Side-chain swaps in a minibinder against TBCC domain-containing protein 1

Target, the C-CAP/cofactor C-like domain of Xenopus laevis TBCC domain-containing protein 1: PHTHRMVVMSQISKQTLAKSSKTLVDARVKIHRCSDCYIYLLSPLRSVTVEKCQNCTIILGPVQTVLHIQMCYNVKIIAVCQRLSLLSTTNCTFHILTPTRPLFYCGNQGAVLAPFHIRYSMLEDHMAQTGL

Starting minibinder, 76 residues: EFDIKKDAIKIADDQYIAFKGNGLILIQELKKGKKKGTIEEYIDLNSDISKEELEEILRDQFGDNFEKAKKVVFSH

The predicted pose of the binder on its target:
């Protein structure tokens, strides 16, 4: 048997959504087709995929494995992660702290890498939990 | 093809639970005014998730409707 838990946030628009509960710890997260949102997921996460989002700001707790962004337009991502992976992003800004080289696949235009500046009370503890 | 809402058990106006194979699917709709979207949580019941972890997820997802959700999930 395989242990996994997946949270899918779909087609969310025009709102601020924050989750920081222990129930997100070690979750695999997909944020899909969201627009004009602020999304805060302030828990240590296993992996995150952000796909087909536009005009969003997404702030994440540490991502243990891969933070993958694809087919996004005008999205800002703020996170600590083991690996950043980008495919077909347009005018996106990545405030990332990562120990590895970002992976730029094809189709990226106007990507900006910027310093990671966010703090929240559990950040250091969450980084320790994910080995980041 | 699986239609989550068609086979789901309604917990509240915007909250549903569905079972598919070994999967438990917890659904929250966001539908107030101009706000839209869904949050779905997929849990593999064959995983090593503890009863305590599952209850915490249900409490977080369903809030005031936790007891209804708990009954649905833990009844056989």
């Amino acid at each position: 048997p395989h242990t996994h838990r997946m949270v899918v946030m779909s087609q969310i628009s025009k709102q601020t959504l924050a989750k920081s509960s222990k129930t997100l710890v070690d979750a695999r997260v997909k944020i899909h087709r969201c627009s004009d949102c602020y999304i805060y997921l302030l828990s240590p996460l296993r992996s995150v995929t952000v796909e087909k989002c536009q005009n969003c700001t997404i702030i994440l707790g540490p991502v243990q494995t891969v933070l993958h962004i694809q087919m996004c337009y005008n999205v800002k991502i703020i996170a600590v992660c083991q690996r950043l992976s980008l495919l077909s992003t347009t005018n996106c800004t990545f405030h990332i702290l990562t120990p590895t080289r970002p992976l730029f696949y094809c189709g990226n235009q106007g990507a900006v890498l910027a310093p990671f500046h966010i703090r929240y009370s559990m950040l250091e503890d969450h980084m320790a939990q994910t080995g980041l | 093809e699986f239609d989550i809402k068609k086979d789901a058990i309604k917990i509240a106006d915007d909250q549903y639970i569905a079972f598919k194979g070994n999967g438990l699917i917890l659904i929250q709709e966001l539908k107030k005014g101009k706000k839209k979207g869904t949050i779905e949580e997929y849990i593999d019941l064959n995983s090593d998730i503890s009863k305590e972890e599952l209850e915490e997820i249900l409490r977080d997802q369903f809030g005031d409707n936790f007891e209804k959700a708990k009954k649905v999930v833990f009844s056989h």

The site centred on the target strand running from Met6 to Ser10. Binder strand 4 paired with it through backbone hydrogen bonds from Thr38, Glu40 and Tyr42, while binder Ile39 and Tyr42 covered nonpolar side chains. From binder helix 1, Ile57 lay against target Arg5 and Thr23, and Asp60 engaged target Lys19, Ser21 and Thr23. All structures and binding outcomes here were computed predictions, not measurements. Each variant was made from the best design so far, the incumbent, and compared with it.

(1) Binding was evaluated for Lys36→Ile with Glu41→Val, which together helped predicted binding. Both lay in strand 4. Lys36 had hydrogen-bonded through its backbone to target Ser13 and Gln15, whereas Ile36 simply rested against that glutamine. Glu41 had formed a salt bridge with target Arg5 and touched Val7. Val41 gave up the bridge, kept Val7 and reached target Thr23, against which binder Asp60 stopped packing. A β-branched, nonpolar residue plausibly suited both the strand and this patch, although neither swap was tested alone. The variant became the incumbent.

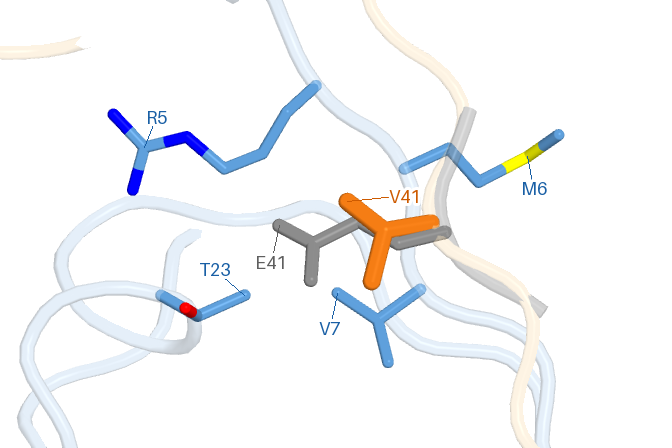
Glu41→Val with target Arg5, Met6, Val7 and Thr23, showing the old side chain in gray, the new one in orange and target residues in blue. Throughout, dashed lines are the polar contacts of just the one model drawn; the description keeps to bonds found in a majority of the models.

(2) Bearing Lys71→Glu, the binder was predicted to bind with about the same strength. Neither side chain at this helix 2 position kept contact with the target, which probably explained the tolerance of a charge reversal. Elsewhere, binder Glu1 gained a salt bridge to target Arg33 and binder Val41 met target Arg5, while binder Ile57 left target Thr23. The incumbent stayed.

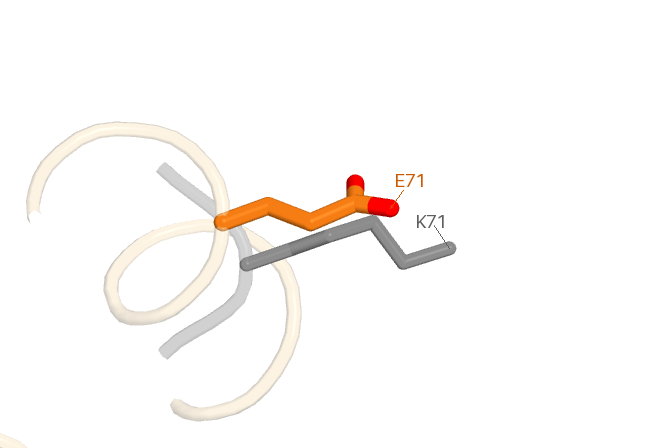
Lys71→Glu, with no target residue near enough to draw.

(3) Set against the incumbent, the Asn22→Ser variant bound tighter in the prediction. This loop position had no lasting target contact before or after. In another loop, binder Asp48 gained a hydrogen bond to target His2, and binder Asp44, Ser47 and Ile49 lost their contacts with target His4. The effect may have been indirect, but the contacts did not establish how it arose. Ser22 was carried forward.

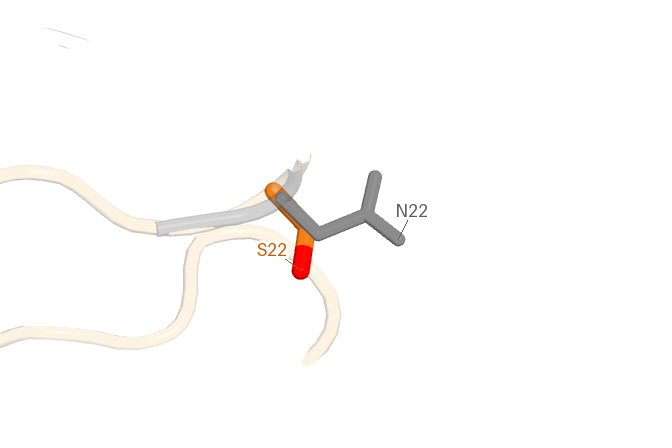
Asn22→Ser, with no target residue within drawing range.

(4) When Ile36→Trp was made, the binder was expected to bind about equally well. In the incumbent, Ile36 only grazed target Gln11. Trp36 restored the backbone hydrogen bonds to target Ser13 and Gln15, and neighbouring binder Gly37 paired with target Gln11, while binder Asp48 lost its bond to target His2. The new bonds at position 36 used only its main chain, suggesting that the large ring had little to offer. Ile36 was retained.

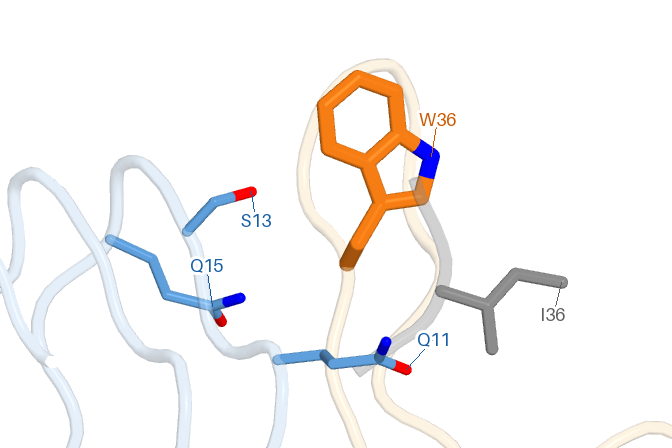
Ile36→Trp beside target Gln11, Ser13 and Gln15.

(5) Binding was evaluated for Gly23→Glu, which hurt it in the model. Neither residue at this strand 3 position held the target. Binder Ile39 shifted from target Leu17 to Lys19, binder Glu56 lost a salt bridge to target Lys22, and the binder loop around Asp48 traded target His2 for His4. An added negative charge may have been unfavorable here, though no direct contact showed why. The swap was discarded.

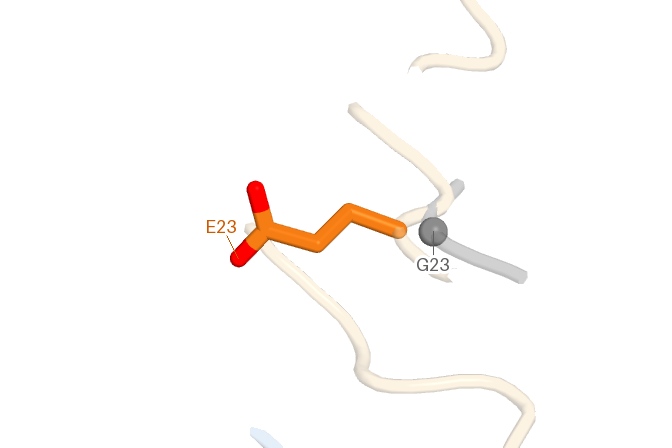
Gly23→Glu, with the target too distant to appear.

(6) Bearing Tyr42→Ile and Asp48→Ser, the binder was predicted to bind far less strongly. It also docked differently. Tyr42 in strand 4 had paired with the backbone of target Met6 and laid its ring over Met6 and Val8. Ile42 bonded to the backbones of both but packed against target Arg5 and Val7, on the strand's opposite face. Loop residue 48 moved from target His2 to Ser10 and Gln11. The ring, the carboxylate or both may have helped fix the original alignment. Neither swap was kept.

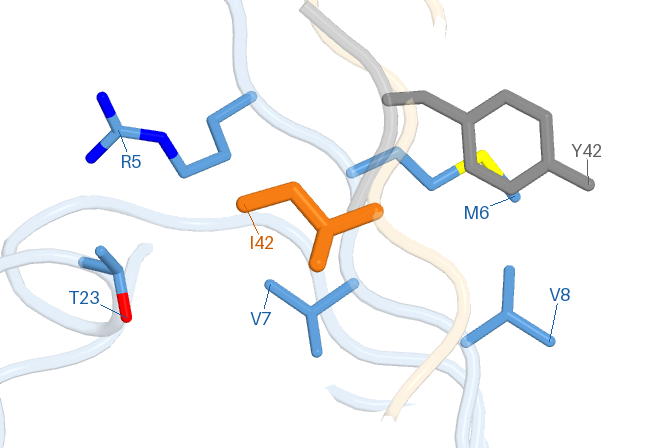
Tyr42→Ile with target Arg5, Met6, Val7, Val8 and Thr23.

(7) Compared with the incumbent, the variant carrying binder swaps Gln15→Asn, Leu58→Ile and Lys71→Glu had far weaker computed binding. These positions, in strand 2, helix 1 and helix 2 respectively, had made no stable target contact, and the variant could not be placed reliably on the target. Because Lys71→Glu alone had been neutral, suspicion fell on the other swaps or the combination. β-branched isoleucine suits helices less well than leucine, so a disturbed fold was one possibility. The incumbent stood.

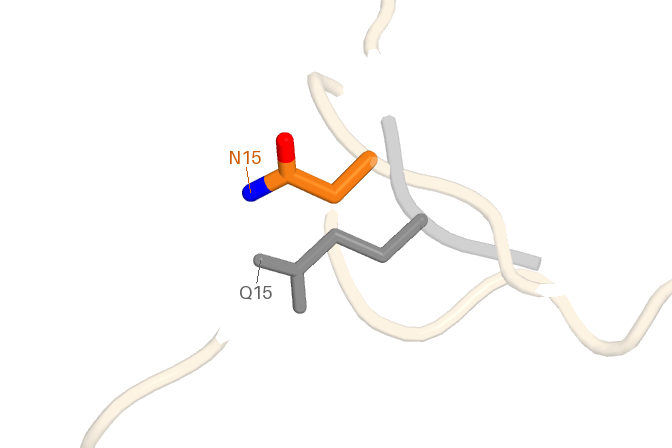
Gln15→Asn, with the old binder laid onto the new pose and no target residue close enough to draw.

(8) When Asp7→Glu and Ala8→Gly were made, the modelled binder bound about as well as before. Both loop positions stayed clear of the target, where a longer acid and a more flexible backbone apparently mattered little. The salt bridge from binder Glu56 to target Lys22 disappeared without evident cost. The pair was not adopted.

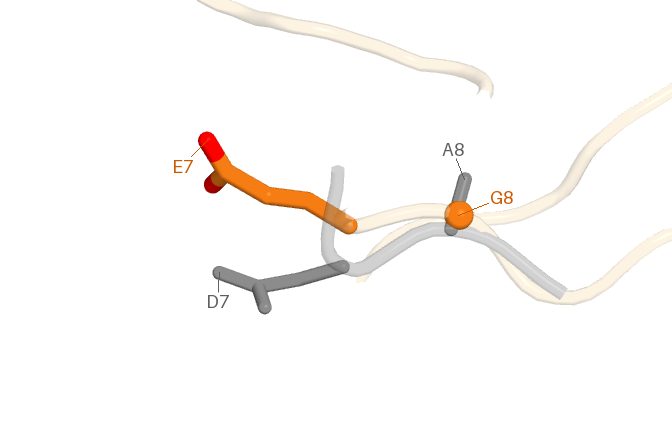
Asp7→Glu and Ala8→Gly, with no target residue in range.

(9) Binding was evaluated for Thr38→Ser, which neither helped nor hurt the prediction appreciably. Ser38 kept the strand 4 backbone bond to target Ser10 and added a further hydrogen bond to that residue. Binder Leu30 replaced Ile39 against target Leu17, and the Asp48 loop again moved from target His2 to His4. Either small hydroxyl residue seemed adequate, perhaps because backbone pairing mattered most here. Thr38 remained.

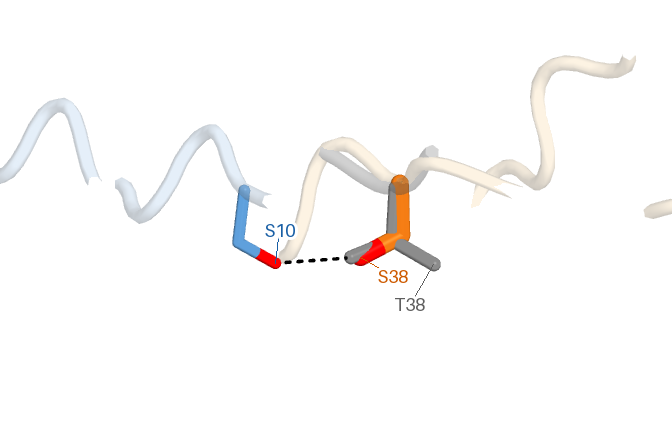
Thr38→Ser next to target Ser10.

(10) Bearing Asp14→Asn and Lys71→Glu, the binder had essentially unchanged predicted affinity. Neither the loop position nor the helix 2 position engaged the target in either form, and no contacts changed elsewhere. These charges appeared to lie too far from the interface to matter, and the incumbent was kept.

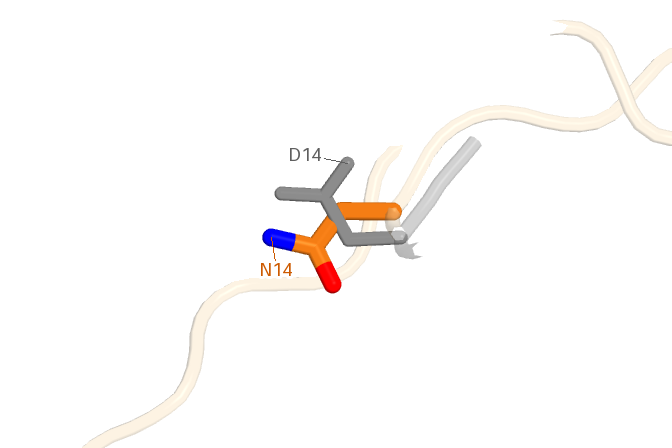
Asp14→Asn, with no target residue close enough to show.

(11) Against the incumbent, the variant combining Ala8→Gly, Gly23→Lys and Glu29→Gln was predicted to bind slightly tighter. Position 8 lay in a loop and the others in strand 3, all without steady target contacts before or after. Binder Leu30 took over from Ile39 in touching target Leu17, which hardly explained the gain. The tolerance of lysine at binder position 23 suggested that glutamate's charge, more than the loss of glycine, had been the difficulty in variant 5, though the accompanying swaps left this uncertain. All three were carried forward.

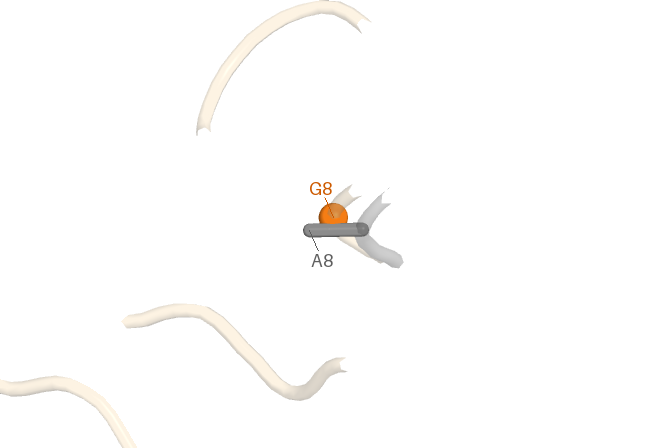
Ala8→Gly, with the target outside drawing range.

(12) When Asp48→Gln and Asp60→Asn were made, the binder was expected to bind far worse. Loop residue Asp48 had bonded to the backbone of target Pro1 and had both hydrogen-bonded to and leaned on target His2, whereas Gln48 merely brushed Pro1. In helix 1, Asn60 kept the hydrogen bond to target Thr23 but lost Ser21 and the salt bridge to Lys19. A neutral amide cannot pair ionically with lysine, and glutamine may have been too long for the loop site. Their shares of the loss could not be separated, and both swaps were dropped.

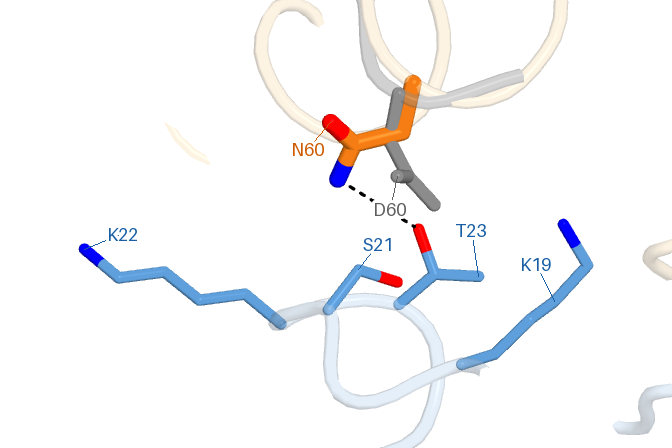
Asp60→Asn with target Lys19, Ser21, Lys22 and Thr23.

(13) Binding was evaluated for Tyr42→Arg with Asp60→Gln, which hurt computed binding. Arg42 preserved the backbone bond to target Met6 and the contact with Val8 but no longer covered the methionine side chain. Gln60 hydrogen-bonded to target Ser21 and Thr23, yet lacked the salt bridge to Lys19. Binder Val41 and Ile57 also left target Val7 and Thr23, respectively. Hydrogen bonds seemingly did not make up for lost nonpolar contact, lost charge pairing or both. The incumbent was unchanged.

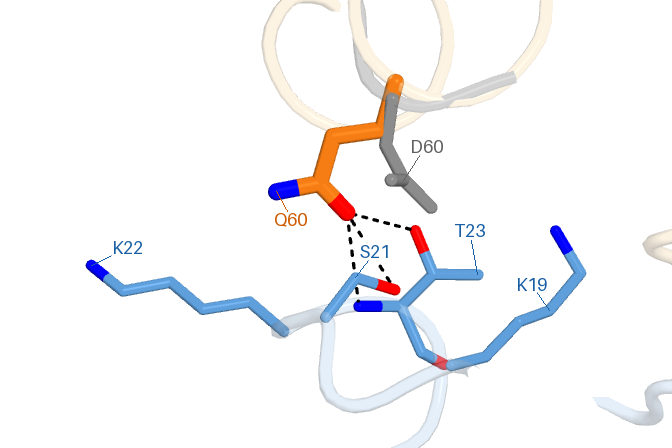
Asp60→Gln beside target Lys19, Ser21, Lys22 and Thr23.

(14) Bearing Ile39→Arg and Asp48→Val, the binder was predicted to bind much less strongly. Ile39 in strand 4 had rested on target Met9, and Asp48 had held target Pro1 and His2. No dependable arrangement of the new complex emerged, so its contacts were unknown. Arginine probably fitted poorly against a nonpolar surface, and valine had no side-chain hydrogen-bonding group, so either could have contributed. The variant was set aside.

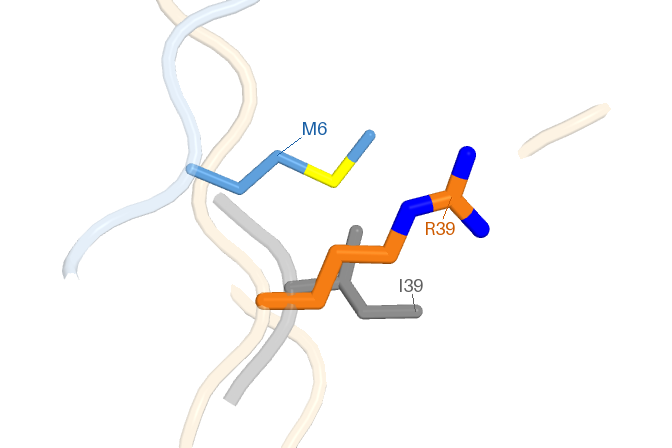
Ile39→Arg near target Met6, with the old binder laid onto the new pose.

(15) Relative to the incumbent, the Val41→Gln variant bound more weakly in the model. Valine had spanned target Val7 and Thr23 from strand 4, whereas glutamine touched only Val7. Binder Ile57 also lost target Arg5, and binder Asp60 lost its hydrogen bond to target Ser21. This isolated swap suggested that a compact nonpolar side chain fitted better where the binder's strand and helix met the target. Val41 was retained.

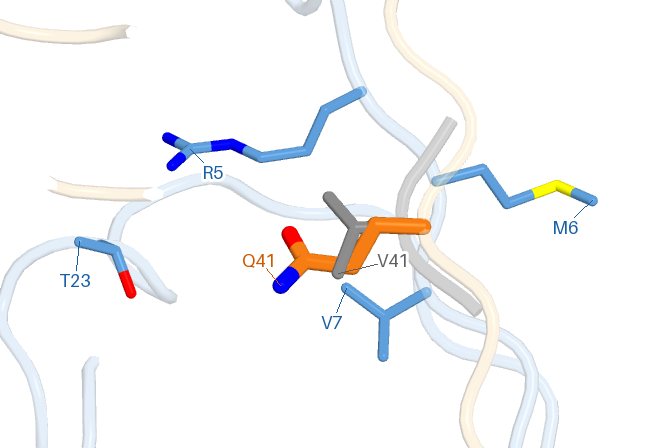
Val41→Gln with target Arg5, Met6, Val7 and Thr23.

The best design overall was variant 11: EFDIKKDGIKIADDQYIAFKGSKLILIQQLKKGKKIGTIEVYIDLNSDISKEELEEILRDQFGDNFEKAKKVVFSH

It carried Ala8→Gly, Asn22→Ser, Gly23→Lys, Glu29→Gln, Lys36→Ile and Glu41→Val. It was predicted to bind far better than the starting design, and its interface was modelled with confidence.

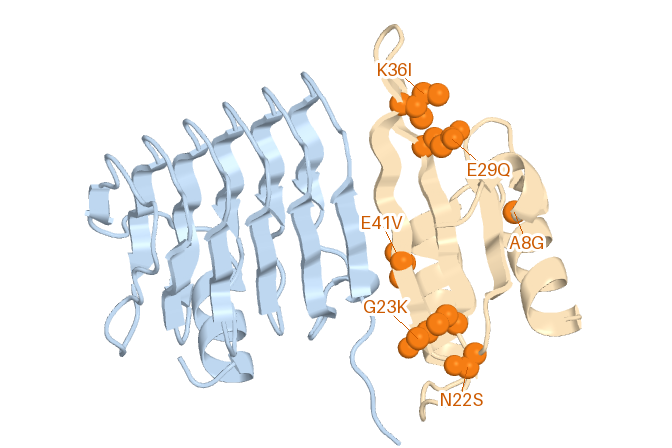
The final complex, with the target in pale blue, the binder in pale orange and side chains differing from the start as orange spheres.

The predictions favored a binder that paired its backbone at positions 38, 40 and 42 with target Ser10, Val8 and Met6, and flanked that pairing with hydrophobic side chains. These were compact Val41 on target Val7 and Thr23, aromatic Tyr42 on target Met6 and Val8, Ile39 on target Met9, Leu30 on target Ile12 and Leu17, and Ile57 on target Arg5 and Thr23. Acidic residues completed the interface: Asp48 at target Pro1 and His2, Glu53 at target Arg5, and Asp60 at target Lys19, Ser21 and Thr23.

The predictions disfavored glutamine at binder position 41 and glutamate at 23. They also disfavored every variant that replaced binder Ile39, Tyr42, Asp48 or Asp60, although those residues were only changed in pairs. Binder positions 7, 8, 14, 36, 38 and 71 tolerated change, but even conservative swaps away from the interface were not always safe in combination.